# Side-chain replacements in a minibinder against a bacterial SET domain protein

The site on this bacterial SET domain-containing protein posed a mixed chemical problem. Its tyrosines and phenylalanines lay among acidic side chains, arginines and exposed loop backbone, so a binder had to cover aromatic surface while giving the nearby polar groups suitable partners. All structures and effects on binding described here came from a structure prediction model, not from laboratory measurement.

Target sequence: MKKITTGELINKSASPCFRVARGLSGLGLVATRDITRGQTIVEYIGPLLSRTEADDKGGRYLFDVNSRWTMDGSGRTNVARYVNHSCRPNAEAVIKNRRIFITALKKIKPGEEICYDYGKEYFDEFIEPHGCHCASCQKKSPKRV

Starting minibinder, 63 residues: DMERAMEEVIEAARERDASPEEVLRSLYALMRREWAENGVPPTLQALNAAKSRVRRYERERAQ

A model of the two together, with the target as the first chain:
Amino acid sequence: MKKITTGELINKSASPCFRVARGLSGLGLVATRDITRGQTIVEYIGPLLSRTEADDKGGRYLFDVNSRWTMDGSGRTNVARYVNHSCRPNAEAVIKNRRIFITALKKIKPGEEICYDYGKEYFDEFIEPHGCHCASCQKKSPKRV
Amino acid sequence: DMERAMEEVIEAARERDASPEEVLRSLYALMRREWAENGVPPTLQALNAAKSRVRRYERERAQ
């Protein structure tokens, strides 16, 4: 029986468990391998700004961490900005020590889109009156506008 | 794009001296309209950007 040769080992760092791909709501993150419940999938990254600094800077990739701090996710390496909303999420945004981790709520299979619940204000203002287009809602009971 | 459209709403609001509440409603209406017309749902970041812009508008209006 022959062991695997050293020429086949190429992974010196973990590859991401997802790819950026087009989903039902535009670009999203799609799992490329099994993701276990509780696993950190990706971090939403960028400089921390005070609320006033964030308000003065503006931009489209602000993520509120708490009442004092907002993360500026405008850097091109912050692929976490593509994570879409779902009414039946398989992930959540976990905030620890001013860092934002997209974390699996349950097992995610390859090919499934990684999504989290954007929260009540987003739901009340956009989802409830318009109808949700997430994969779960589209599969079961697509809403009409 | 959405950032430009939001600034147009702000400029119009400044001309009318609109309340911050009215501005926020206008920005949310813009996002709903974009979704209805183009099929592009607002991102969480767009919601946060709108709220941030209204805070800046409010500060500027008070000065």
């Amino acid at each position: 029986m022959k062991k695997i040769t050293t020429g086949e080992l190429i992974n010196k760092s973990a590859s991401p468990c997802f790819r950026v791909a087009r989903g039902l709501s535009g670009l999203g993150l799609v799992a490329t391998r099994d993701i276990t419940r509780g696993q950190t999938i990706v971090e939403y990254i960028g400089p921390l700004l005070s609320r006033t600094e964030a308000d003065d800077k503006g931009g489209r990739y602000l993520f509120d961490v708490n009442s004092r701090w907002t993360m500026d996710g405008s850097g091109r390496t912050n692929v976490a900005r593509y994570v879409n909303h779902s009414c039946r999420p398989n992930a959540e945004a976990v905030i620890k020590n001013r860092r934002i981790f997209i974390t699996a709520l349950k097992k995610i299979k390859p090919g499934e889109e990684i999504c989290y619940d954007y929260g009540k204000e987003y739901f009340d203002e956009f989802i409830e009156p318009h109808g949700c287009h997430c994969a779960s809602c589209q599969k079961k009971s697509p809403k009409r506008v | 794009d959405m950032e430009r459209a939001m600034e147009e709403v702000i400029e119009a609001a400044r001309e009318r001296d609109a309340s911050p509440e009215e501005v926020l409603r206008s920005l949310y209406a813009l996002m709903r309209r974009e979704w209805a017309e183009n099929g592009v749902p607002p991102t969480l970041q767009a919601l946060n950007a709108a709220k941030s812009r209204v805070r800046r508008y409010e500060r500027e209006r008070a000065q």

The binder met the target mainly through its second and third helices and the loop between them. Each mutant carried one replacement in the parent sequence, meaning the best binder design up to that point.

## 1. Ser52Val

Ser52, in binder helix 3, hydrogen-bonded to target Asp55. Judged against the parent sequence, Ser52Val conferred diminished predicted binding and was set aside. The mutant could not be placed reliably on the target. Valine has no hydroxyl to offer the carboxylate, and its branched shape may also have fitted poorly.

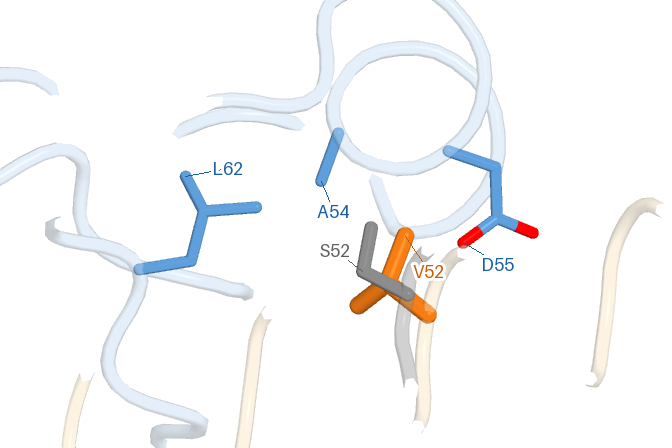
Ser52Val, with the old side chain in gray, the new one in orange and target Ala54, Asp55 and Leu62 in blue. Dashes in these pictures mark polar contacts in a single prediction; the text goes by what most predictions agree on, which may be fewer bonds.

## 2. Trp35Tyr

Trp35, in binder helix 2, lay against target Phe126, Ile127, His130 and His133. Against the target, Trp35Tyr made for an essentially unchanged binder in the prediction and was not kept. Tyrosine reached only target His130. Binder Arg25 gained a salt bridge to target Glu125, while binder Arg32 lost its hydrogen bond to that residue's backbone, so gains and losses may have balanced.

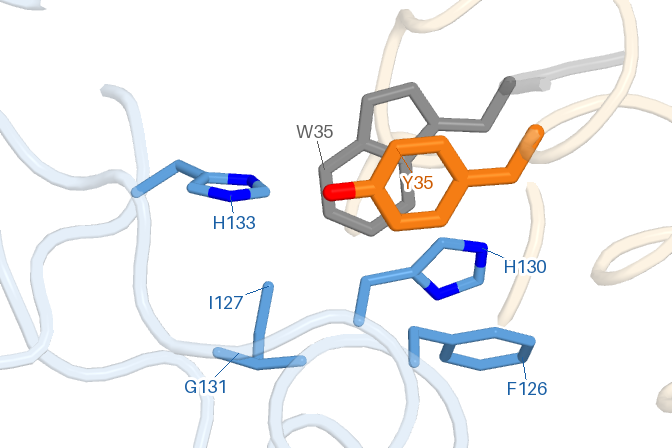
Trp35Tyr beside target Phe126, Ile127, His130 and His133.

## 3. Met2Tyr

Met2, in binder helix 1, only grazed target Arg60. The predicted call for Met2Tyr was little or no effect on binding, and the parent sequence stood. Tyrosine found no lasting contact, suggesting that neither side chain contributed much.

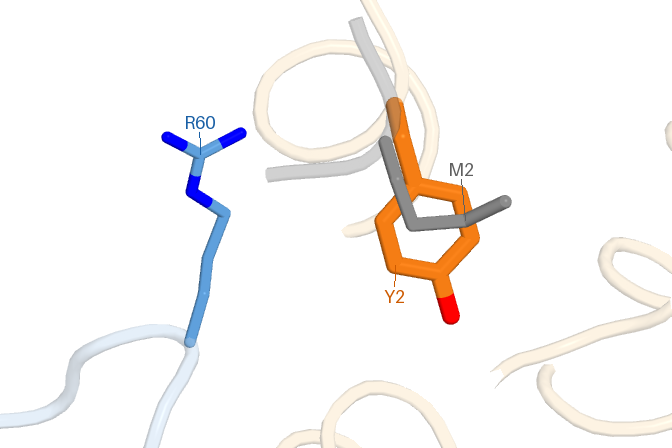
Met2Tyr with target Arg60.

## 4. Gln45Met

Gln45, in binder helix 3, rested on target Tyr44 and Tyr61. With Gln45Met introduced, the computed verdict was no appreciable change, and glutamine stayed. Methionine lay against target Arg60 and Tyr61, apparently trading one contact for another of similar worth.

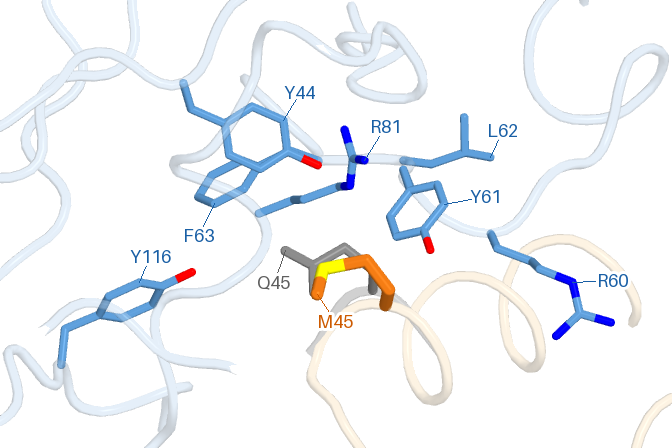
Gln45Met among target Tyr44, Arg60, Tyr61 and their neighbours.

## 5. Arg55Lys

Arg55, in binder helix 3, formed a salt bridge with target Asp55 and lay against the like-charged target Arg51. Applied to the parent sequence, Arg55Lys disfavored predicted binding and was dropped. No dependable bound arrangement emerged. Since the charge was preserved, arginine's reach or its flat guanidinium group probably mattered.

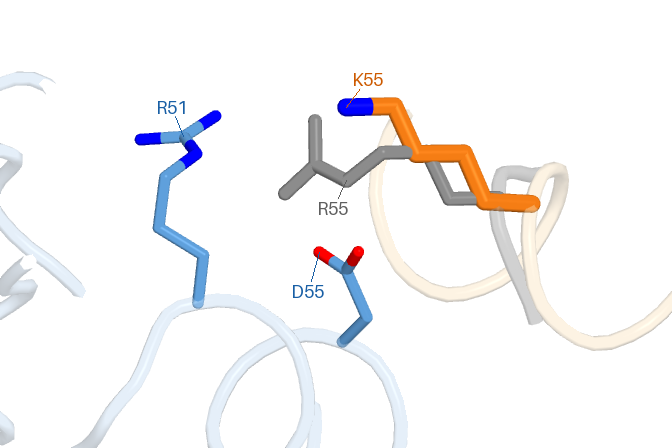
Arg55Lys with target Arg51 and Asp55.

## 6. Ser52Thr

This replacement returned to binder Ser52, the hydrogen-bond partner of target Asp55. Compared with the parent sequence, Ser52Thr conferred weaker modelled binding, so serine remained. The mutant's position on the target was uncertain. Threonine retains a hydroxyl but branches at the β-carbon as valine does, which pointed to crowding or poorer helix formation as a shared cause.

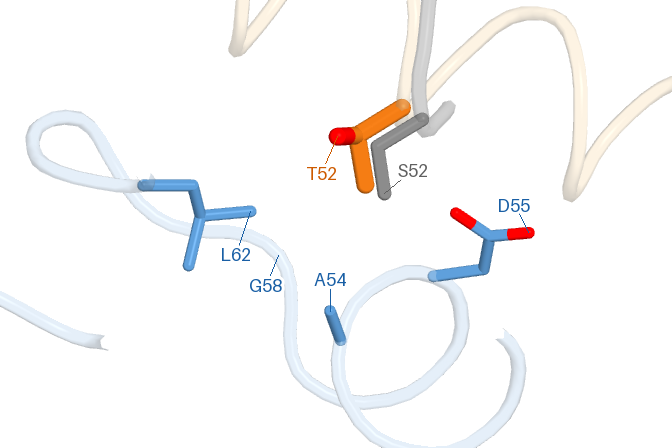
Ser52Thr with target Ala54, Asp55, Gly58 and Leu62.

## 7. Ala46Leu

Ala46, in binder helix 3, made only glancing contact with target Arg60. Ala46Leu made for a better predicted binder and entered the parent sequence. Leucine itself still only brushed that arginine, but binder Gln45 gained contact with target Leu62, and binder Asn48 with target Leu62 and Asp64. The benefit seemed indirect, perhaps a closer seating of the helix.

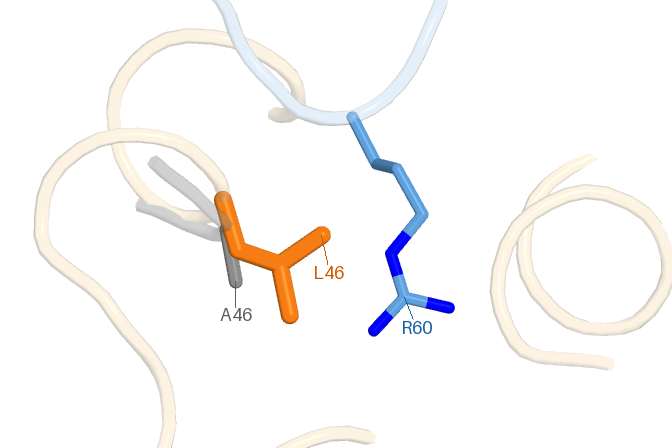
Ala46Leu with target Arg60.

## 8. Leu46Gln

The new binder Leu46 sat at the fringe of target Arg60. The predicted call for Leu46Gln was reduced binding, and leucine was retained. Glutamine touched the arginine just as lightly, but contacts disappeared between binder Pro42 and target Tyr122, binder Asn48 and target Asp64, and binder Ala49 and target Arg60. Again the position appeared to act through its neighbours.

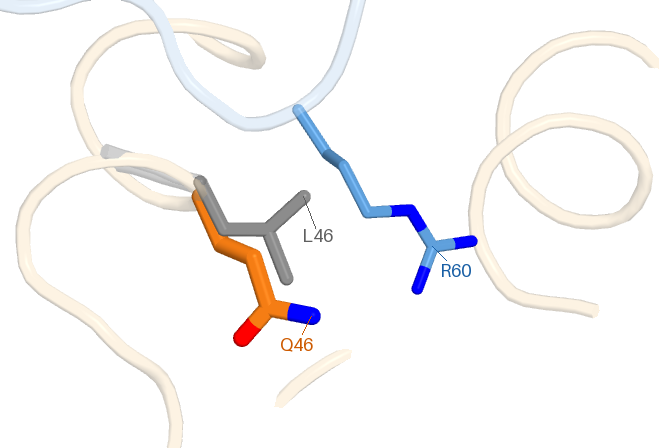
Leu46Gln with target Arg60.

## 9. Lys51Tyr

Lys51, in binder helix 3, lay along target Glu121 and formed a salt bridge with it. With Lys51Tyr introduced, the computed verdict was severe impairment, and the mutant was discarded. No trustworthy complex was obtained. Loss of the charge pair was a plausible cause, possibly compounded by the bulky ring.

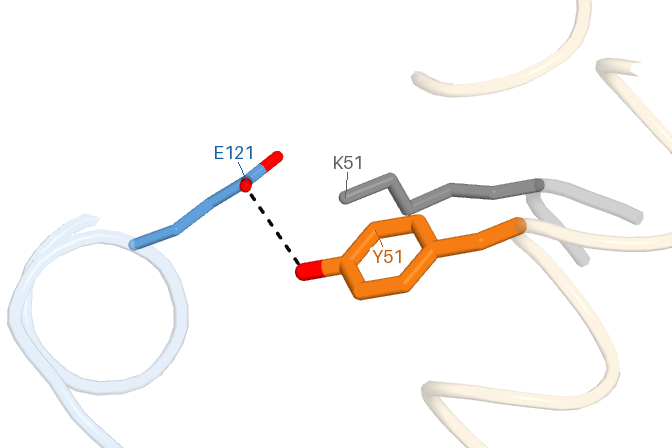
Lys51Tyr with target Glu121.

## 10. Pro42Asp

Pro42, in the binder loop before helix 3, nestled against target Tyr122 and Phe126, and its backbone hydrogen-bonded to that tyrosine. Applied to the parent sequence, Pro42Asp strongly disfavored predicted binding and was not kept. The mutant had no well-defined placement. Aspartate would probably have loosened the loop and put a charge against aromatic rings on an already acidic helix.

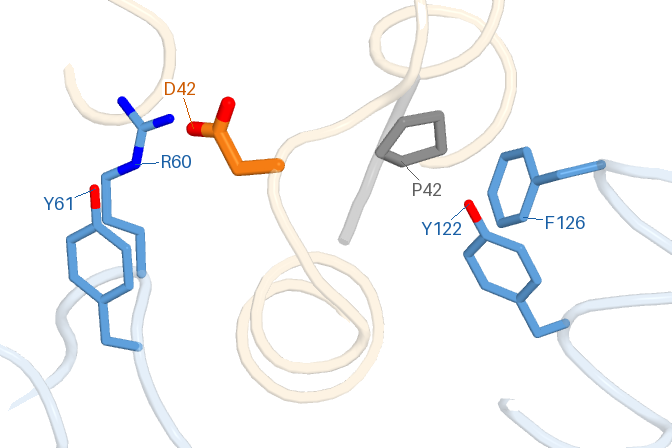
Pro42Asp, laid onto the parent's pose, with target Arg60, Tyr61, Tyr122 and Phe126.

## 11. Leu47Phe

Leu47, in binder helix 3, contacted target Glu121, Tyr122 and Phe126. Judged against the parent sequence, Leu47Phe conferred greatly diminished predicted binding and was rejected. Phenylalanine touched the same residues. Binder Asn48 lost contact with target Asp64, and binder Arg56 exchanged a hydrogen bond to the backbone of target Asp55 for simple packing. These shifts did not explain so large a loss, although the rigid ring may have fitted badly.

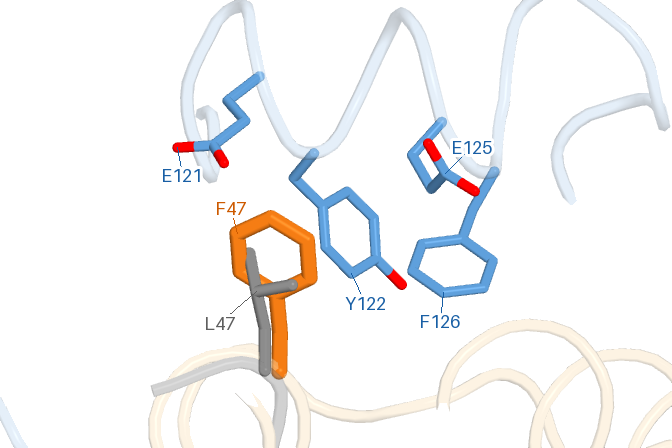
Leu47Phe with target Glu121, Tyr122, Glu125 and Phe126.

## 12. Arg56His

Arg56, in binder helix 3, hydrogen-bonded to the backbone of target Asp55 and Asp56. Arg56His made for a worse binder in the model, and arginine stayed. Histidine scarcely reached either aspartate, and binder Asn48 lost contact with target Asp64. A shorter, mostly neutral side chain was probably a poor match for this acidic patch.

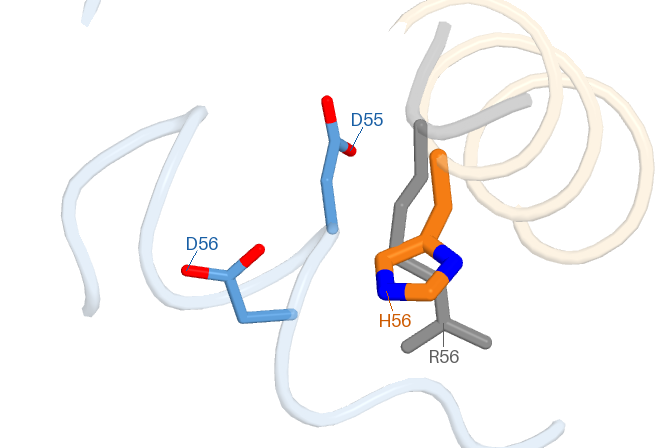
Arg56His with target Asp55 and Asp56.

## 13. Lys51Leu

Binder Lys51, the salt-bridge partner of target Glu121, was next replaced with leucine. The predicted call was sharply reduced binding, leaving the parent sequence intact. The mutant could not be positioned with confidence. Aromatic and aliphatic replacements had fared alike, which implicated the missing positive charge more than shape.

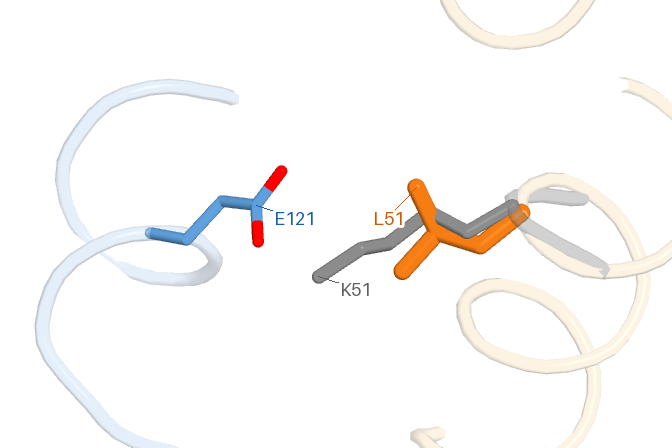
Lys51Leu, laid onto the parent's pose, with target Glu121.

## 14. Ala49Ser

Ala49, in binder helix 3, sat against target Arg60 and Leu62. With Ala49Ser introduced, the computed verdict was improvement, and the replacement was carried forward. Serine kept those contacts and added hydrogen bonds to the backbone of target Tyr61 and Leu62. Binder Arg53 gained a bond to the backbone of target Gly59, while binder Arg56 traded its bond to the backbone of target Asp55 for packing. The small hydroxyl probably satisfied exposed backbone groups without crowding them.

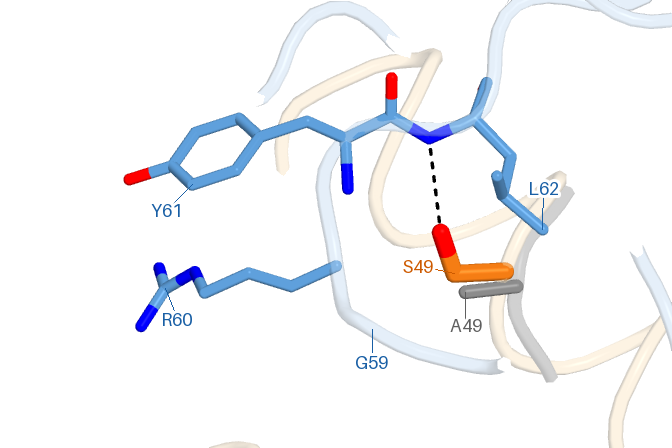
Ala49Ser with target Gly59, Arg60, Tyr61 and Leu62.

## 15. Asp1Ile

Asp1, at the binder's amino terminus, lightly touched target Arg60. Applied to the parent sequence, Asp1Ile strongly disfavored modelled binding and was dropped. Isoleucine made no stable contact. Binder Glu3 lost its contact with target Gly59 and its bond to the backbone of target Arg60, and binder Leu44 lost contact with target Phe63, although binder Ser49 gained a bond to the backbone of target Gly59. Aspartate may have stabilized the start of helix 1 or complemented the nearby arginine.

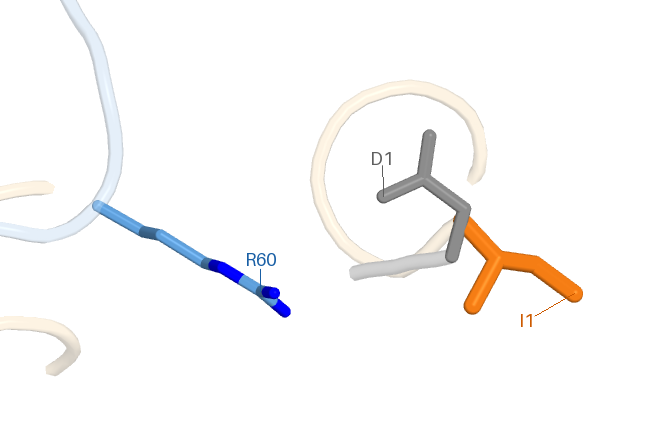
Asp1Ile with target Arg60.

## 16. Asn48Met

Asn48, in binder helix 3, hydrogen-bonded to the backbone of target Leu62 and touched both that residue and target Asp64. Judged against the parent sequence, Asn48Met conferred improved predicted binding and was adopted. Methionine gave up the hydrogen bond and lay against target Phe63 and Asp64, while binder Leu47 lost contact with target Glu121. Flexible nonpolar packing at the phenylalanine apparently outweighed these losses.

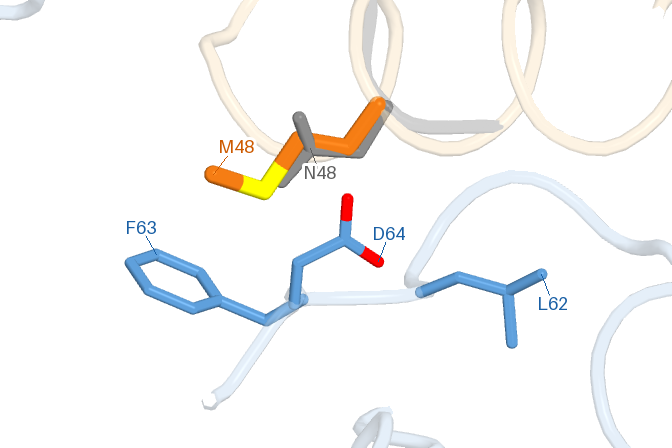
Asn48Met with target Leu62, Phe63 and Asp64.

## 17. Arg56His

In the updated parent sequence, binder Arg56 rested on target Asp55 and Asp56 and bonded to the backbone of the latter. Here Arg56His made for a poorer predicted binder and was not kept. Histidine lay against both aspartates but lacked the hydrogen bond, and binder Glu3 lost its bond to the backbone of target Arg60. Contact alone seemed unable to replace arginine's charge and hydrogen bonding.

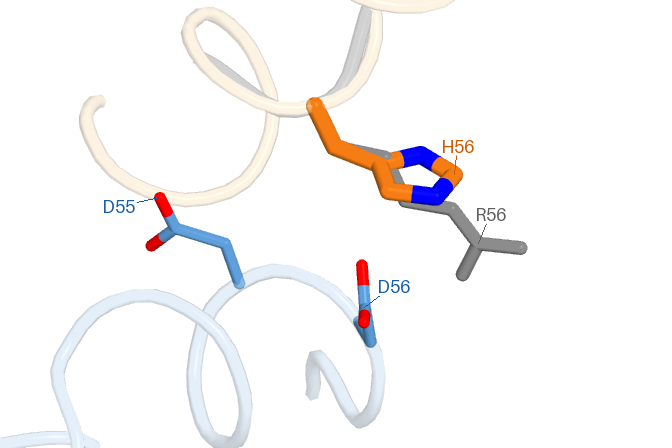
Arg56His beside target Asp55 and Asp56.

## The resulting design and the preferences of the site

The best design was Ala46Leu + Asn48Met + Ala49Ser. It was predicted to bind far better than the starting design, with a confidently modelled interface.

Final sequence: DMERAMEEVIEAARERDASPEEVLRSLYALMRREWAENGVPPTLQLLMSAKSRVRRYERERAQ

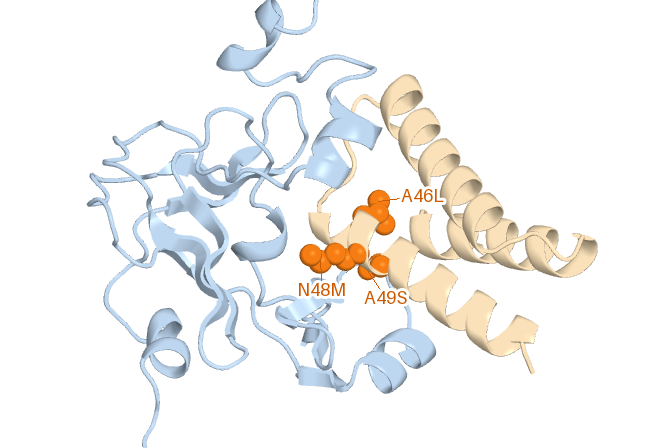
The whole final complex, with the target in pale blue, the binder in pale orange and the side chains from Ala46Leu + Asn48Met + Ala49Ser as orange spheres.

The predictions favored an interface carried largely by binder helix 3, with nonpolar side chains over the target's aromatic residues. Binder Pro42 and Leu47 covered target Tyr122 and Phe126, and binder Leu44 and Met48 met target Phe63. From helix 2, Tyr28, Met31, Arg32 and Trp35 also bordered target Phe126, though of these only Trp35 was varied. Leucine was preferred at binder position 46, apparently for an indirect effect.

For the polar groups, the predictions favored small serines at binder positions 49 and 52, facing the backbone of target Arg60 to Leu62 and the side chain of target Asp55, respectively. They also favored long cations opposite the acids: binder Lys51 at target Glu121, and binder Arg55 and Arg56 at the patch formed by target Asp55 and Asp56.

Binder positions 2, 35 and 45 each tolerated the one replacement tried. The changes to avoid, according to the predictions, were β-branched residues at 52, uncharged residues at 51, lysine at 55, histidine at 56, phenylalanine at 47, glutamine at 46, aspartate at 42 and isoleucine in place of the terminal Asp1.